Mutating an antibody against ferrous iron transport protein A

An arginine on a strand of ferrous iron transport protein A, from Actinomycetes, was the landmark of this target site. Other arginines lay near it, along with a glutamate, a proline-glycine loop and the acidic end of the chain. The binder was an antibody Fv. All structures and outcomes here were computed, and none was measured.

Target: MRPGDFARGAVMRLRRVTGDRRHRRRLAELGFVPGASLSVLGRGMHGGLVLALGDGRVAVDALTAATLVVEPADE

Starting antibody: VH: QVQLVQSGAEVKKPGSSVKVSCKASGGTFTGRNAHWVRQAPGQGLEWIGRIKFNDGSTNYNQKFKGRATITADKSTSTAYMELSSLRSEDTAVYYCARRNPMGSGGFAYWGQGTLVTVSS VL: QIQLTQSPSSLSASVGDRVTITCSASSSVEDIYWYQQKPGKAPKAWIYYTENLESGVPSRFSGSGSGTDYTLTISSLQPEDFATYYCQQRKDGIYTFGGGTKVEIK

Numbering runs sequentially along each chain. Antibody residues are marked heavy or light, and the rest are the target's. Initially, the light chain faced the landmark Arg15, the heavy chain met Arg13, Asp74 and Glu75, and both reached Glu71. Each step mutated the reference, meaning the best design so far.

Step 1 changed heavy arginine 99 to valine, light tyrosine 49 to tryptophan and light asparagine 52 to glycine. The arginine had formed a salt bridge with Glu71, the tyrosine had hydrogen-bonded to Glu71 and lain against Arg15, and the asparagine had rested on Pro34. In the model, these mutations appeared to leave the antibody far worse at binding. No reliable pose emerged, perhaps because Glu71 had lost polar partners.

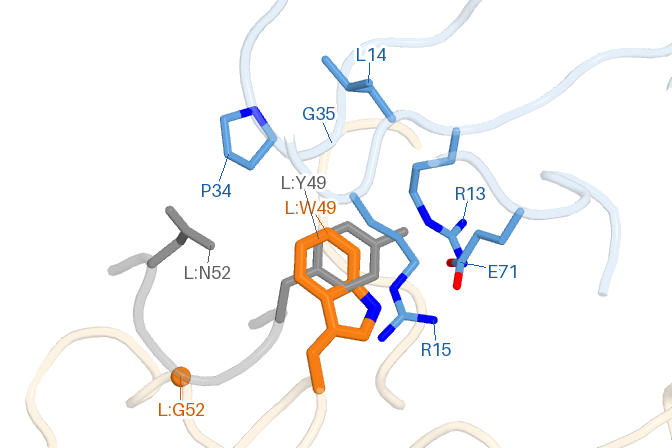
Light tyrosine 49 to tryptophan and asparagine 52 to glycine near Arg15, Pro34 and Glu71, with old side chains gray, new ones orange and target residues blue. Dashes in these pictures mark polar contacts in a single prediction; a bond that most other predictions lack is treated as absent in the text.

Step 2 changed heavy methionine 102 to aspartate, heavy glycine 103 to threonine and light tyrosine 49 to leucine. The methionine had grazed Arg13, the glycine backbone had hydrogen-bonded to it, and the tyrosine had met Arg15 and Glu71. Carrying these mutations, the antibody was predicted to attach far less firmly. Its placement was uncertain, though leucine's inability to replace the tyrosine's hydrogen bond may have mattered.

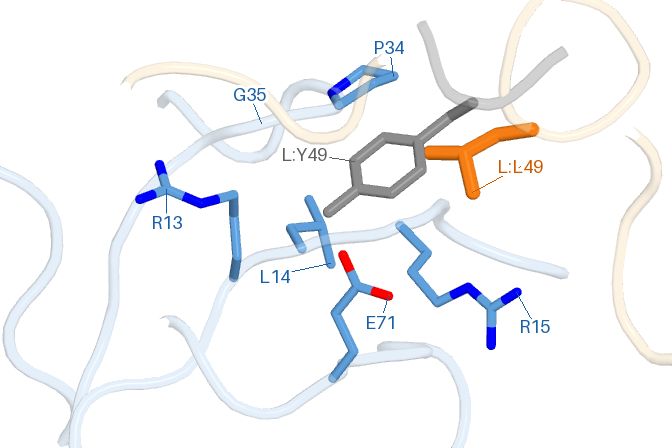
Light tyrosine 49 to leucine, with target Arg15, Pro34 and Glu71.

Step 3 changed heavy arginine 32 to lysine, heavy methionine 102 to histidine and heavy glycine 103 to serine. The arginine had lacked a steady contact, while the others had touched Arg13. The predicted outcome was an improvement in binding, and this variant became the reference. Heavy Lys32 formed a salt bridge with Glu75, while the histidine and serine only brushed the area around Arg13 and Gly35. The new charge pair may have outweighed the glycine's lost hydrogen bond, but no mutation was tested alone.

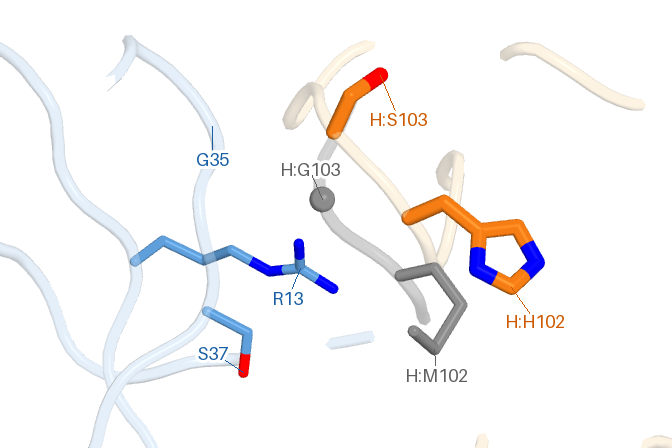
Heavy glycine 103 to serine and methionine 102 to histidine, with target Arg13, Gly35 and Ser37.

Step 4 changed heavy arginine 99 to asparagine, light arginine 90 to tyrosine and light tyrosine 95 to tryptophan. In the new reference, these had respectively bonded to the Asp74 backbone, paired with Glu71 and grazed Asp74. Modelled with the target, the variant was seemingly a much weaker binder. It found no dependable pose, plausibly because positive charge had been withdrawn from an acidic surface.

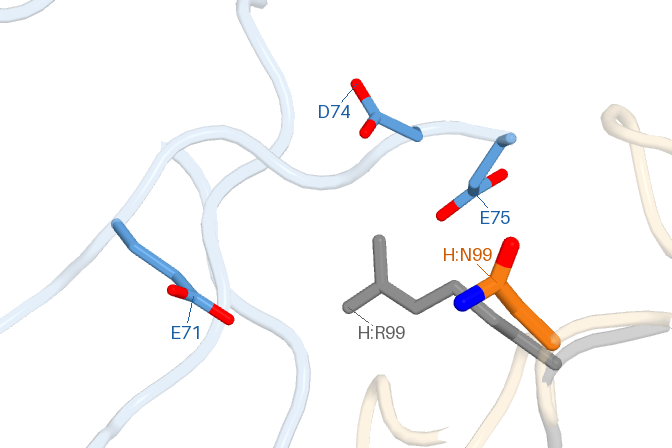
Heavy arginine 99 to asparagine, with target Glu71, Asp74 and Glu75.

Step 5 changed heavy arginine 99 to asparagine and light lysine 91 to glutamate. The arginine had held the Asp74 backbone, and the lysine had no regular partner. Together, the mutations yielded a looser predicted binder. Heavy Asn99 only skimmed Glu75, as light Glu91 did Arg15, suggesting that neither made up for the lost hydrogen bond.

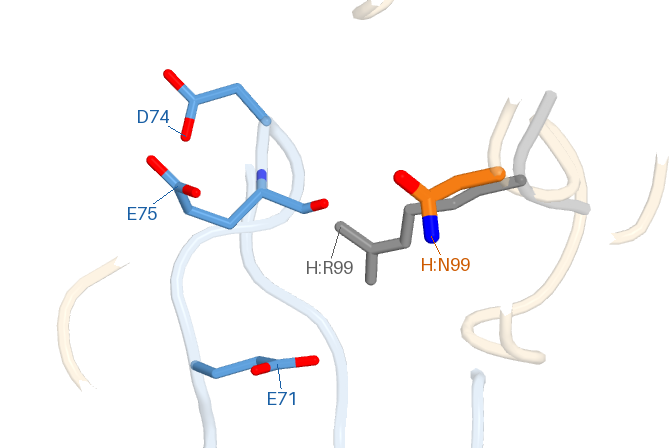
Heavy arginine 99 to asparagine, beside target Glu71, Asp74 and Glu75.

Step 6 changed heavy arginine 99 to proline and heavy histidine 102 to methionine. The arginine had bonded to Asp74, and the histidine had brushed Arg13 and Gly35. Computed binding strength seemed far lower than for the reference. The proline grazed Glu75 and the methionine Arg13. Proline cannot donate a hydrogen bond, and new light-chain contacts with Pro34 and Arg13 apparently did not compensate.

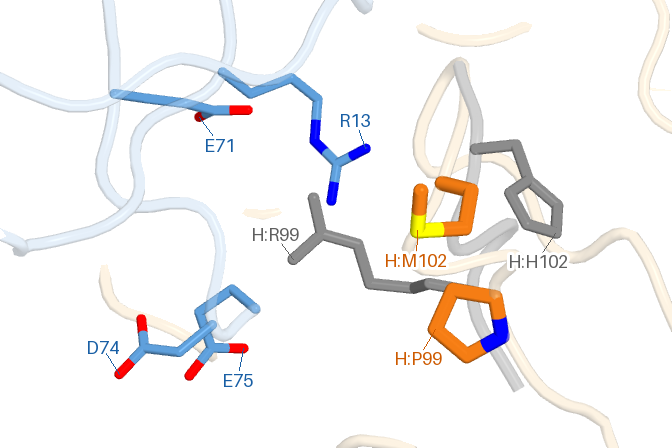
Heavy arginine 99 to proline and histidine 102 to methionine, with target Arg13, Asp74 and Glu75.

Step 7 changed light aspartate 31 to tryptophan and light asparagine 52 to glutamate. The aspartate had formed salt bridges with Arg15 and Arg16, and the asparagine had leaned on Pro34. In the model, the pair appeared to leave the antibody much worse at binding. No trustworthy pose resulted. Putting a bulky neutral ring where an acid had met arginines was a plausible cause.

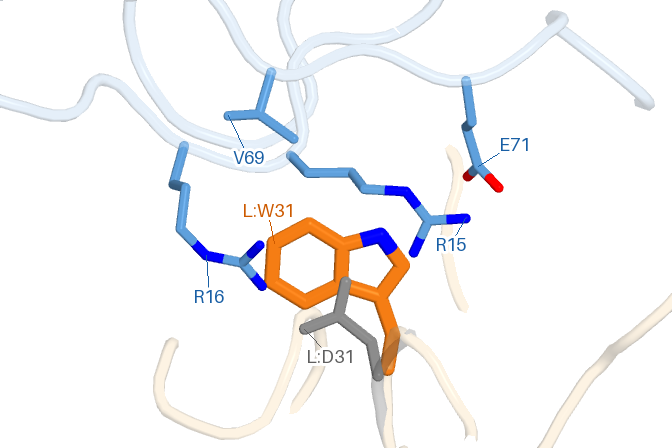
Light aspartate 31 to tryptophan, laid onto the earlier design's pose, with target Arg15 and Arg16.

Step 8 changed heavy asparagine 33 to tryptophan and light glutamate 30 to asparagine. The former had hydrogen-bonded with Asp74 and Glu75, and the latter had lain against Arg15. So altered, the antibody was expected to attach far less firmly. Heavy Trp33 still bonded to Asp74, light Asn30 bonded through its backbone to Arg15, and heavy Arg50 gained a salt bridge with Asp74. Light Asp31 lost Arg16, but the contacts did not explain so large a decline.

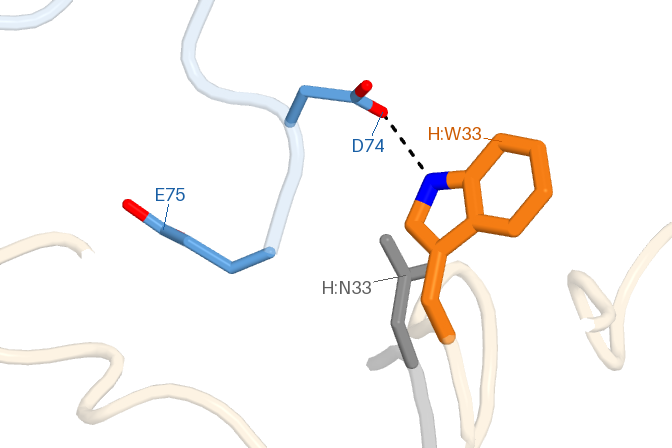
Heavy asparagine 33 to tryptophan, with target Asp74 and Glu75.

Step 9 changed heavy arginine 99 to asparagine and heavy proline 101 to glutamine. The arginine had bonded to Asp74, and the proline's backbone to Arg13. The computed outcome was a steep decline in binding. The glutamine kept that backbone bond, but the asparagine had no steady partner, heavy Lys32 came close to the like-charged Arg13, and light Asp31 lost Arg16. Poorer charge matching was a likely reason.

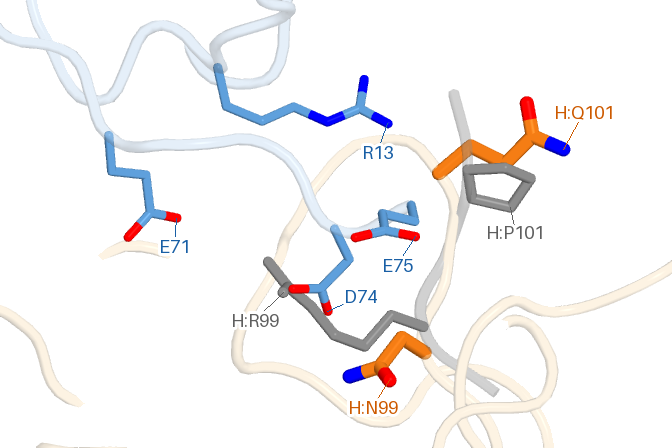
Heavy proline 101 to glutamine and arginine 99 to asparagine, with target Arg13, Glu71 and Asp74.

Step 10 changed heavy arginine 99 to asparagine, heavy histidine 102 to methionine and heavy serine 103 to glycine. The arginine had held Asp74, while the others had lightly touched Arg13 and Gly35. The modelled variant was seemingly a far weaker binder. All the new residues made only glancing contacts. Heavy Asn33 and Lys52 gained interactions with the acidic tail, apparently too little to offset the mutations.

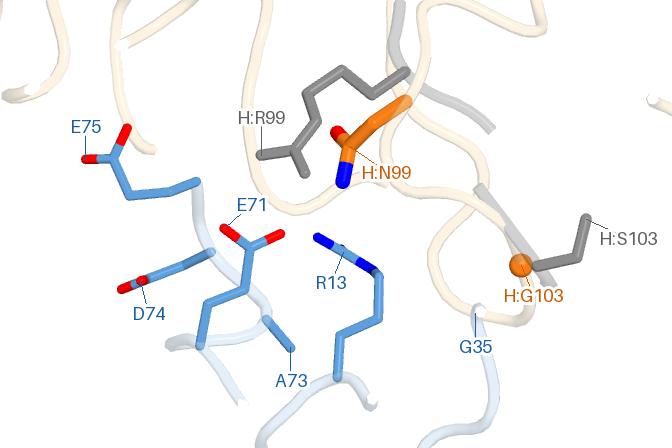
Heavy arginine 99 to asparagine and serine 103 to glycine, with target Arg13, Gly35, Ala73 and Asp74.

Step 11 returned heavy lysine 32 to arginine and heavy histidine 102 to methionine. The lysine had paired with Glu75, and the histidine had skimmed Arg13 and Gly35. These reversions yielded a looser binder in the prediction. The arginine merely grazed Glu75, and the methionine Arg13. At least one of the replaced residues therefore seemed useful, possibly the lysine through its salt bridge.

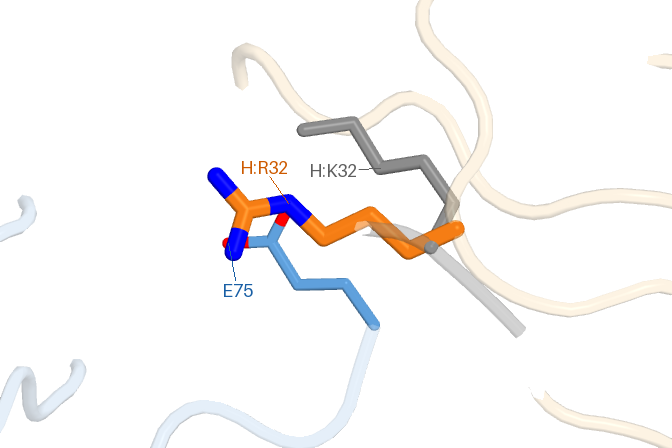
Heavy lysine 32 to arginine, with target Glu75.

Step 12 changed light tyrosine 48 to valine and light lysine 91 to glutamate. The tyrosine, a framework residue, had rested on Pro34, while the lysine had no lasting contact. Predicted binding strength seemed higher than for the reference, which this variant replaced. Light Val48 made no steady contact, but light Glu91 formed a salt bridge with Arg15, and heavy Lys52 gained one with Glu75. Light Asp31 released Arg16, and light Tyr49 released Glu71. Reversing a charge near Arg15 plausibly helped, although the same glutamate had not rescued step 5 and the valine may have contributed.

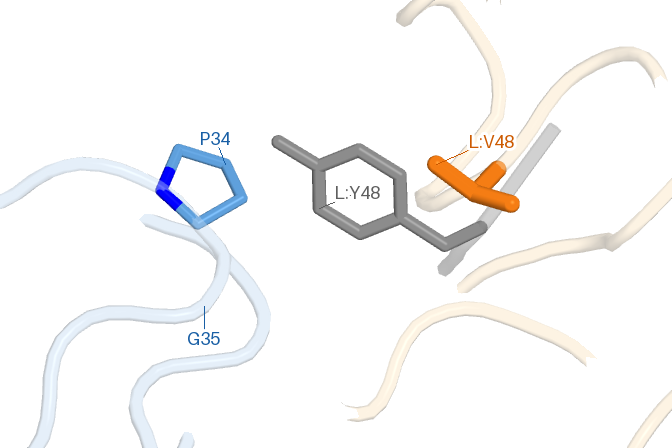
Light tyrosine 48 to valine, with target Pro34 and Gly35.

Step 13 changed heavy glycine 31 to asparagine, heavy arginine 99 to asparagine and light valine 48 to tyrosine. Only the arginine had made steady contacts, now with Glu71 and the Glu75 backbone. In the model, the mutations appeared to leave the antibody worse at binding. The pose shifted, with light Tyr48 back on Pro34 and heavy Asn99 just reaching Asp74. Heavy Arg50 and Lys52 lost their salt bridges to Glu75, which probably contributed.

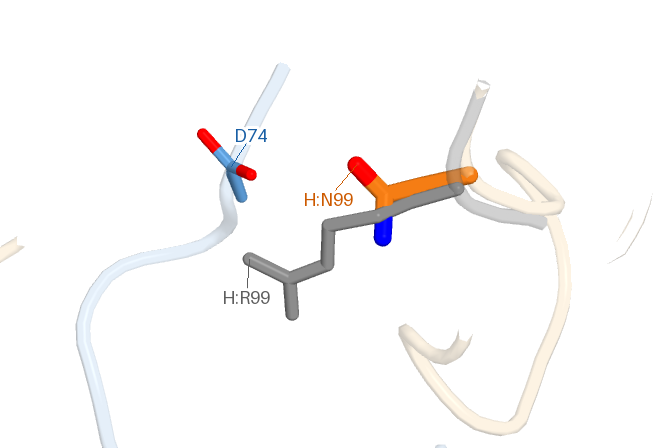
Heavy arginine 99 to asparagine near target Asp74, with the old binder laid onto the new pose.

Step 14 changed heavy glycine 31 to asparagine and light arginine 90 to tyrosine. The glycine had no stable contact, while the arginine had paired with Glu71 despite lying near Arg15. With these mutations, the antibody was predicted to hold on much less firmly. The asparagine found no partner, and the tyrosine simply lay against Glu71. The salt bridge was probably worth more than any relief from repulsion by Arg15.

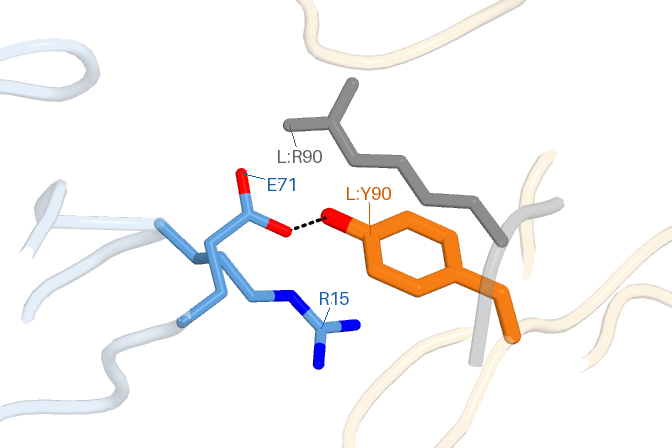
Light arginine 90 to tyrosine, with target Arg15 and Glu71.

Step 15 changed heavy arginine 99 to asparagine, light valine 48 to tyrosine and light arginine 90 to tyrosine. Both arginines had paired with Glu71, and the valine had no steady partner. The predicted result was a large decline in binding. In a shifted pose, heavy Asn99 was disengaged, light Tyr48 met Pro34 and light Tyr90 bonded to Asp74. Light Tyr49 regained Glu71, but neutral hydrogen bonds seemed poor substitutes for charge pairs.

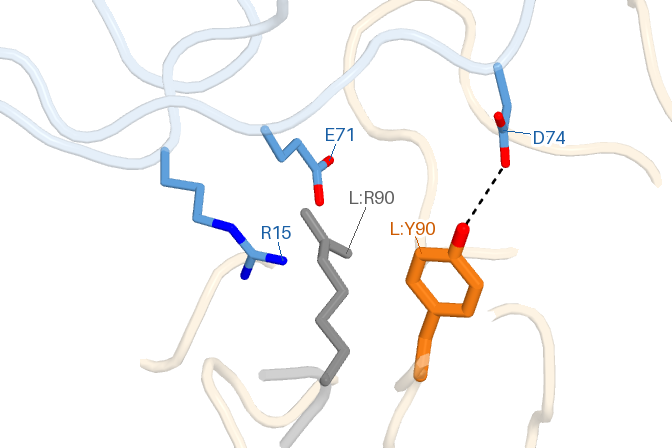
Light arginine 90 to tyrosine, with target Arg15, Glu71 and Asp74.

Step 16 changed heavy glycine 31 to asparagine, heavy arginine 99 to asparagine and light arginine 90 to tyrosine. The glycine had been unengaged, and the arginines had shared Glu71. Modelled in complex, this variant looked a far weaker binder. It could not be placed with confidence, perhaps because Glu71 was left without its positive partners.

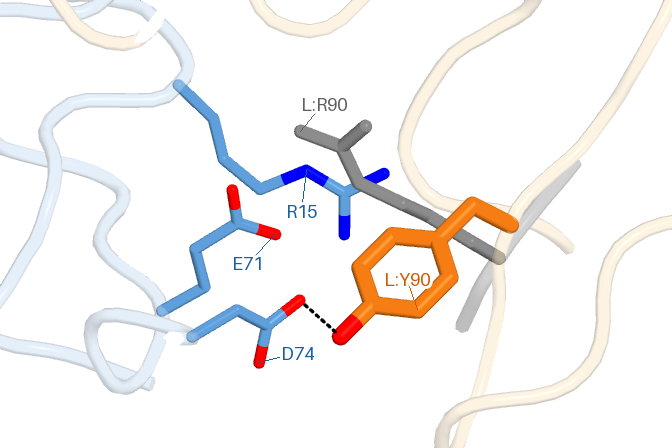
Light arginine 90 to tyrosine, beside target Arg15, Glu71 and Asp74.

Step 17 changed heavy arginine 99 to asparagine and heavy histidine 102 to glutamine. The arginine had held Glu71 and Glu75, and the histidine's backbone had bonded to Arg13. The mutations yielded a much looser predicted binder. The asparagine only brushed Glu75 and the glutamine Arg13, while heavy Lys32 bonded to Ala73 but approached Arg13. Lost bonds and added repulsion may both have counted.

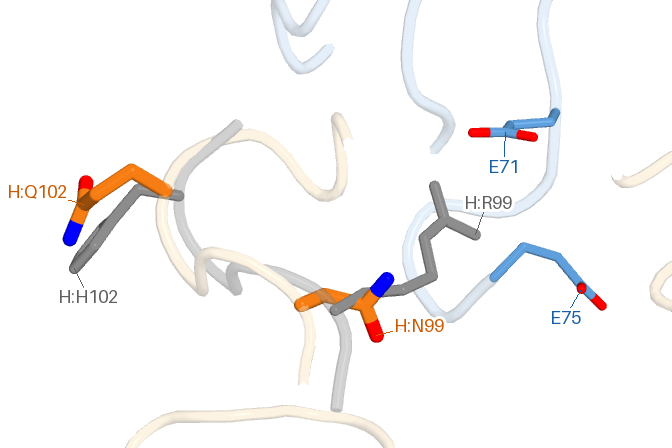
Heavy arginine 99 to asparagine and histidine 102 to glutamine, with target Glu71 and Glu75.

Step 18 changed heavy glycine 31 to asparagine and heavy arginine 99 to asparagine. Only the arginine had engaged the target, at Glu71 and Glu75. Modelled binding strength seemed far below that of the reference. Heavy Asn99 scarcely reached Glu75, and heavy His102 lost its bond to Arg13. Since heavy Asn31 stayed out of steady contact, losing the long, charged arginine was the likelier cause.

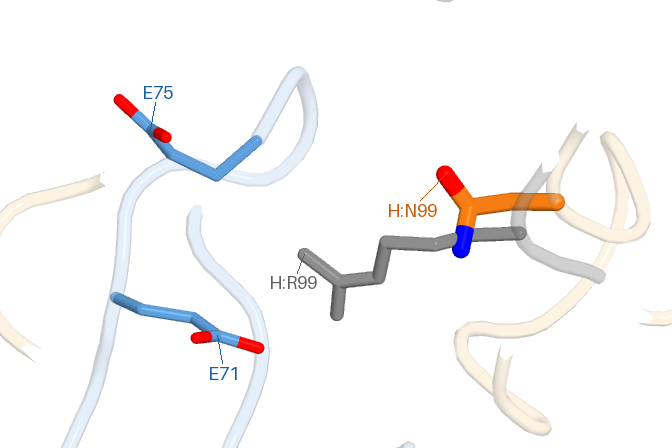
Heavy arginine 99 to asparagine, with target Glu71 and Glu75.

The best design overall came from step 12 and carried heavy Lys32, His102 and Ser103 with light Val48 and Glu91. It was predicted to bind far better than the starting antibody, and its interface was modelled with moderate confidence.

Final antibody: VH: QVQLVQSGAEVKKPGSSVKVSCKASGGTFTGKNAHWVRQAPGQGLEWIGRIKFNDGSTNYNQKFKGRATITADKSTSTAYMELSSLRSEDTAVYYCARRNPHSSGGFAYWGQGTLVTVSS VL: QIQLTQSPSSLSASVGDRVTITCSASSSVEDIYWYQQKPGKAPKAWIVYTENLESGVPSRFSGSGSGTDYTLTISSLQPEDFATYYCQQREDGIYTFGGGTKVEIK

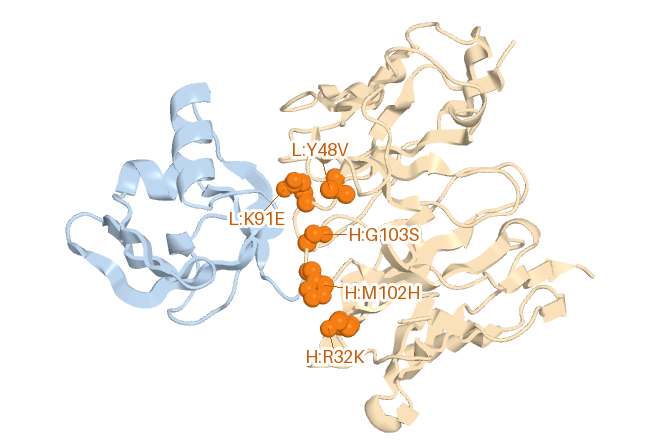
The final complex, with the target pale blue, the antibody pale orange and side chains that differ from the start as orange spheres.

The predictions favored a binder that matched both charged regions of the site. On the acidic side, that meant arginines at heavy 99 and light 90 for Glu71, positive side chains at heavy 50 and 52 for the Asp74 and Glu75 tail, and a small polar asparagine at heavy 33 for the tail's backbone. On the basic side, it meant acids at light 30, 31 and 91 facing Arg15 and Arg16. Light Tyr49 lay against Arg15, Pro34 and Gly35, and the backbone of heavy His102 held Arg13. Heavy Lys32, heavy Ser103 and light Val48 belonged to favored combinations, though their separate worth remained unknown.

The predictions disfavored every variant that replaced heavy Arg99 or light Arg90 with a neutral residue, exchanged light Tyr49, or put tryptophan at light 31 or heavy 33. These mutations always came with others, so the warning was firmest for the arginines, whose loss accompanied weaker predicted binding in several combinations.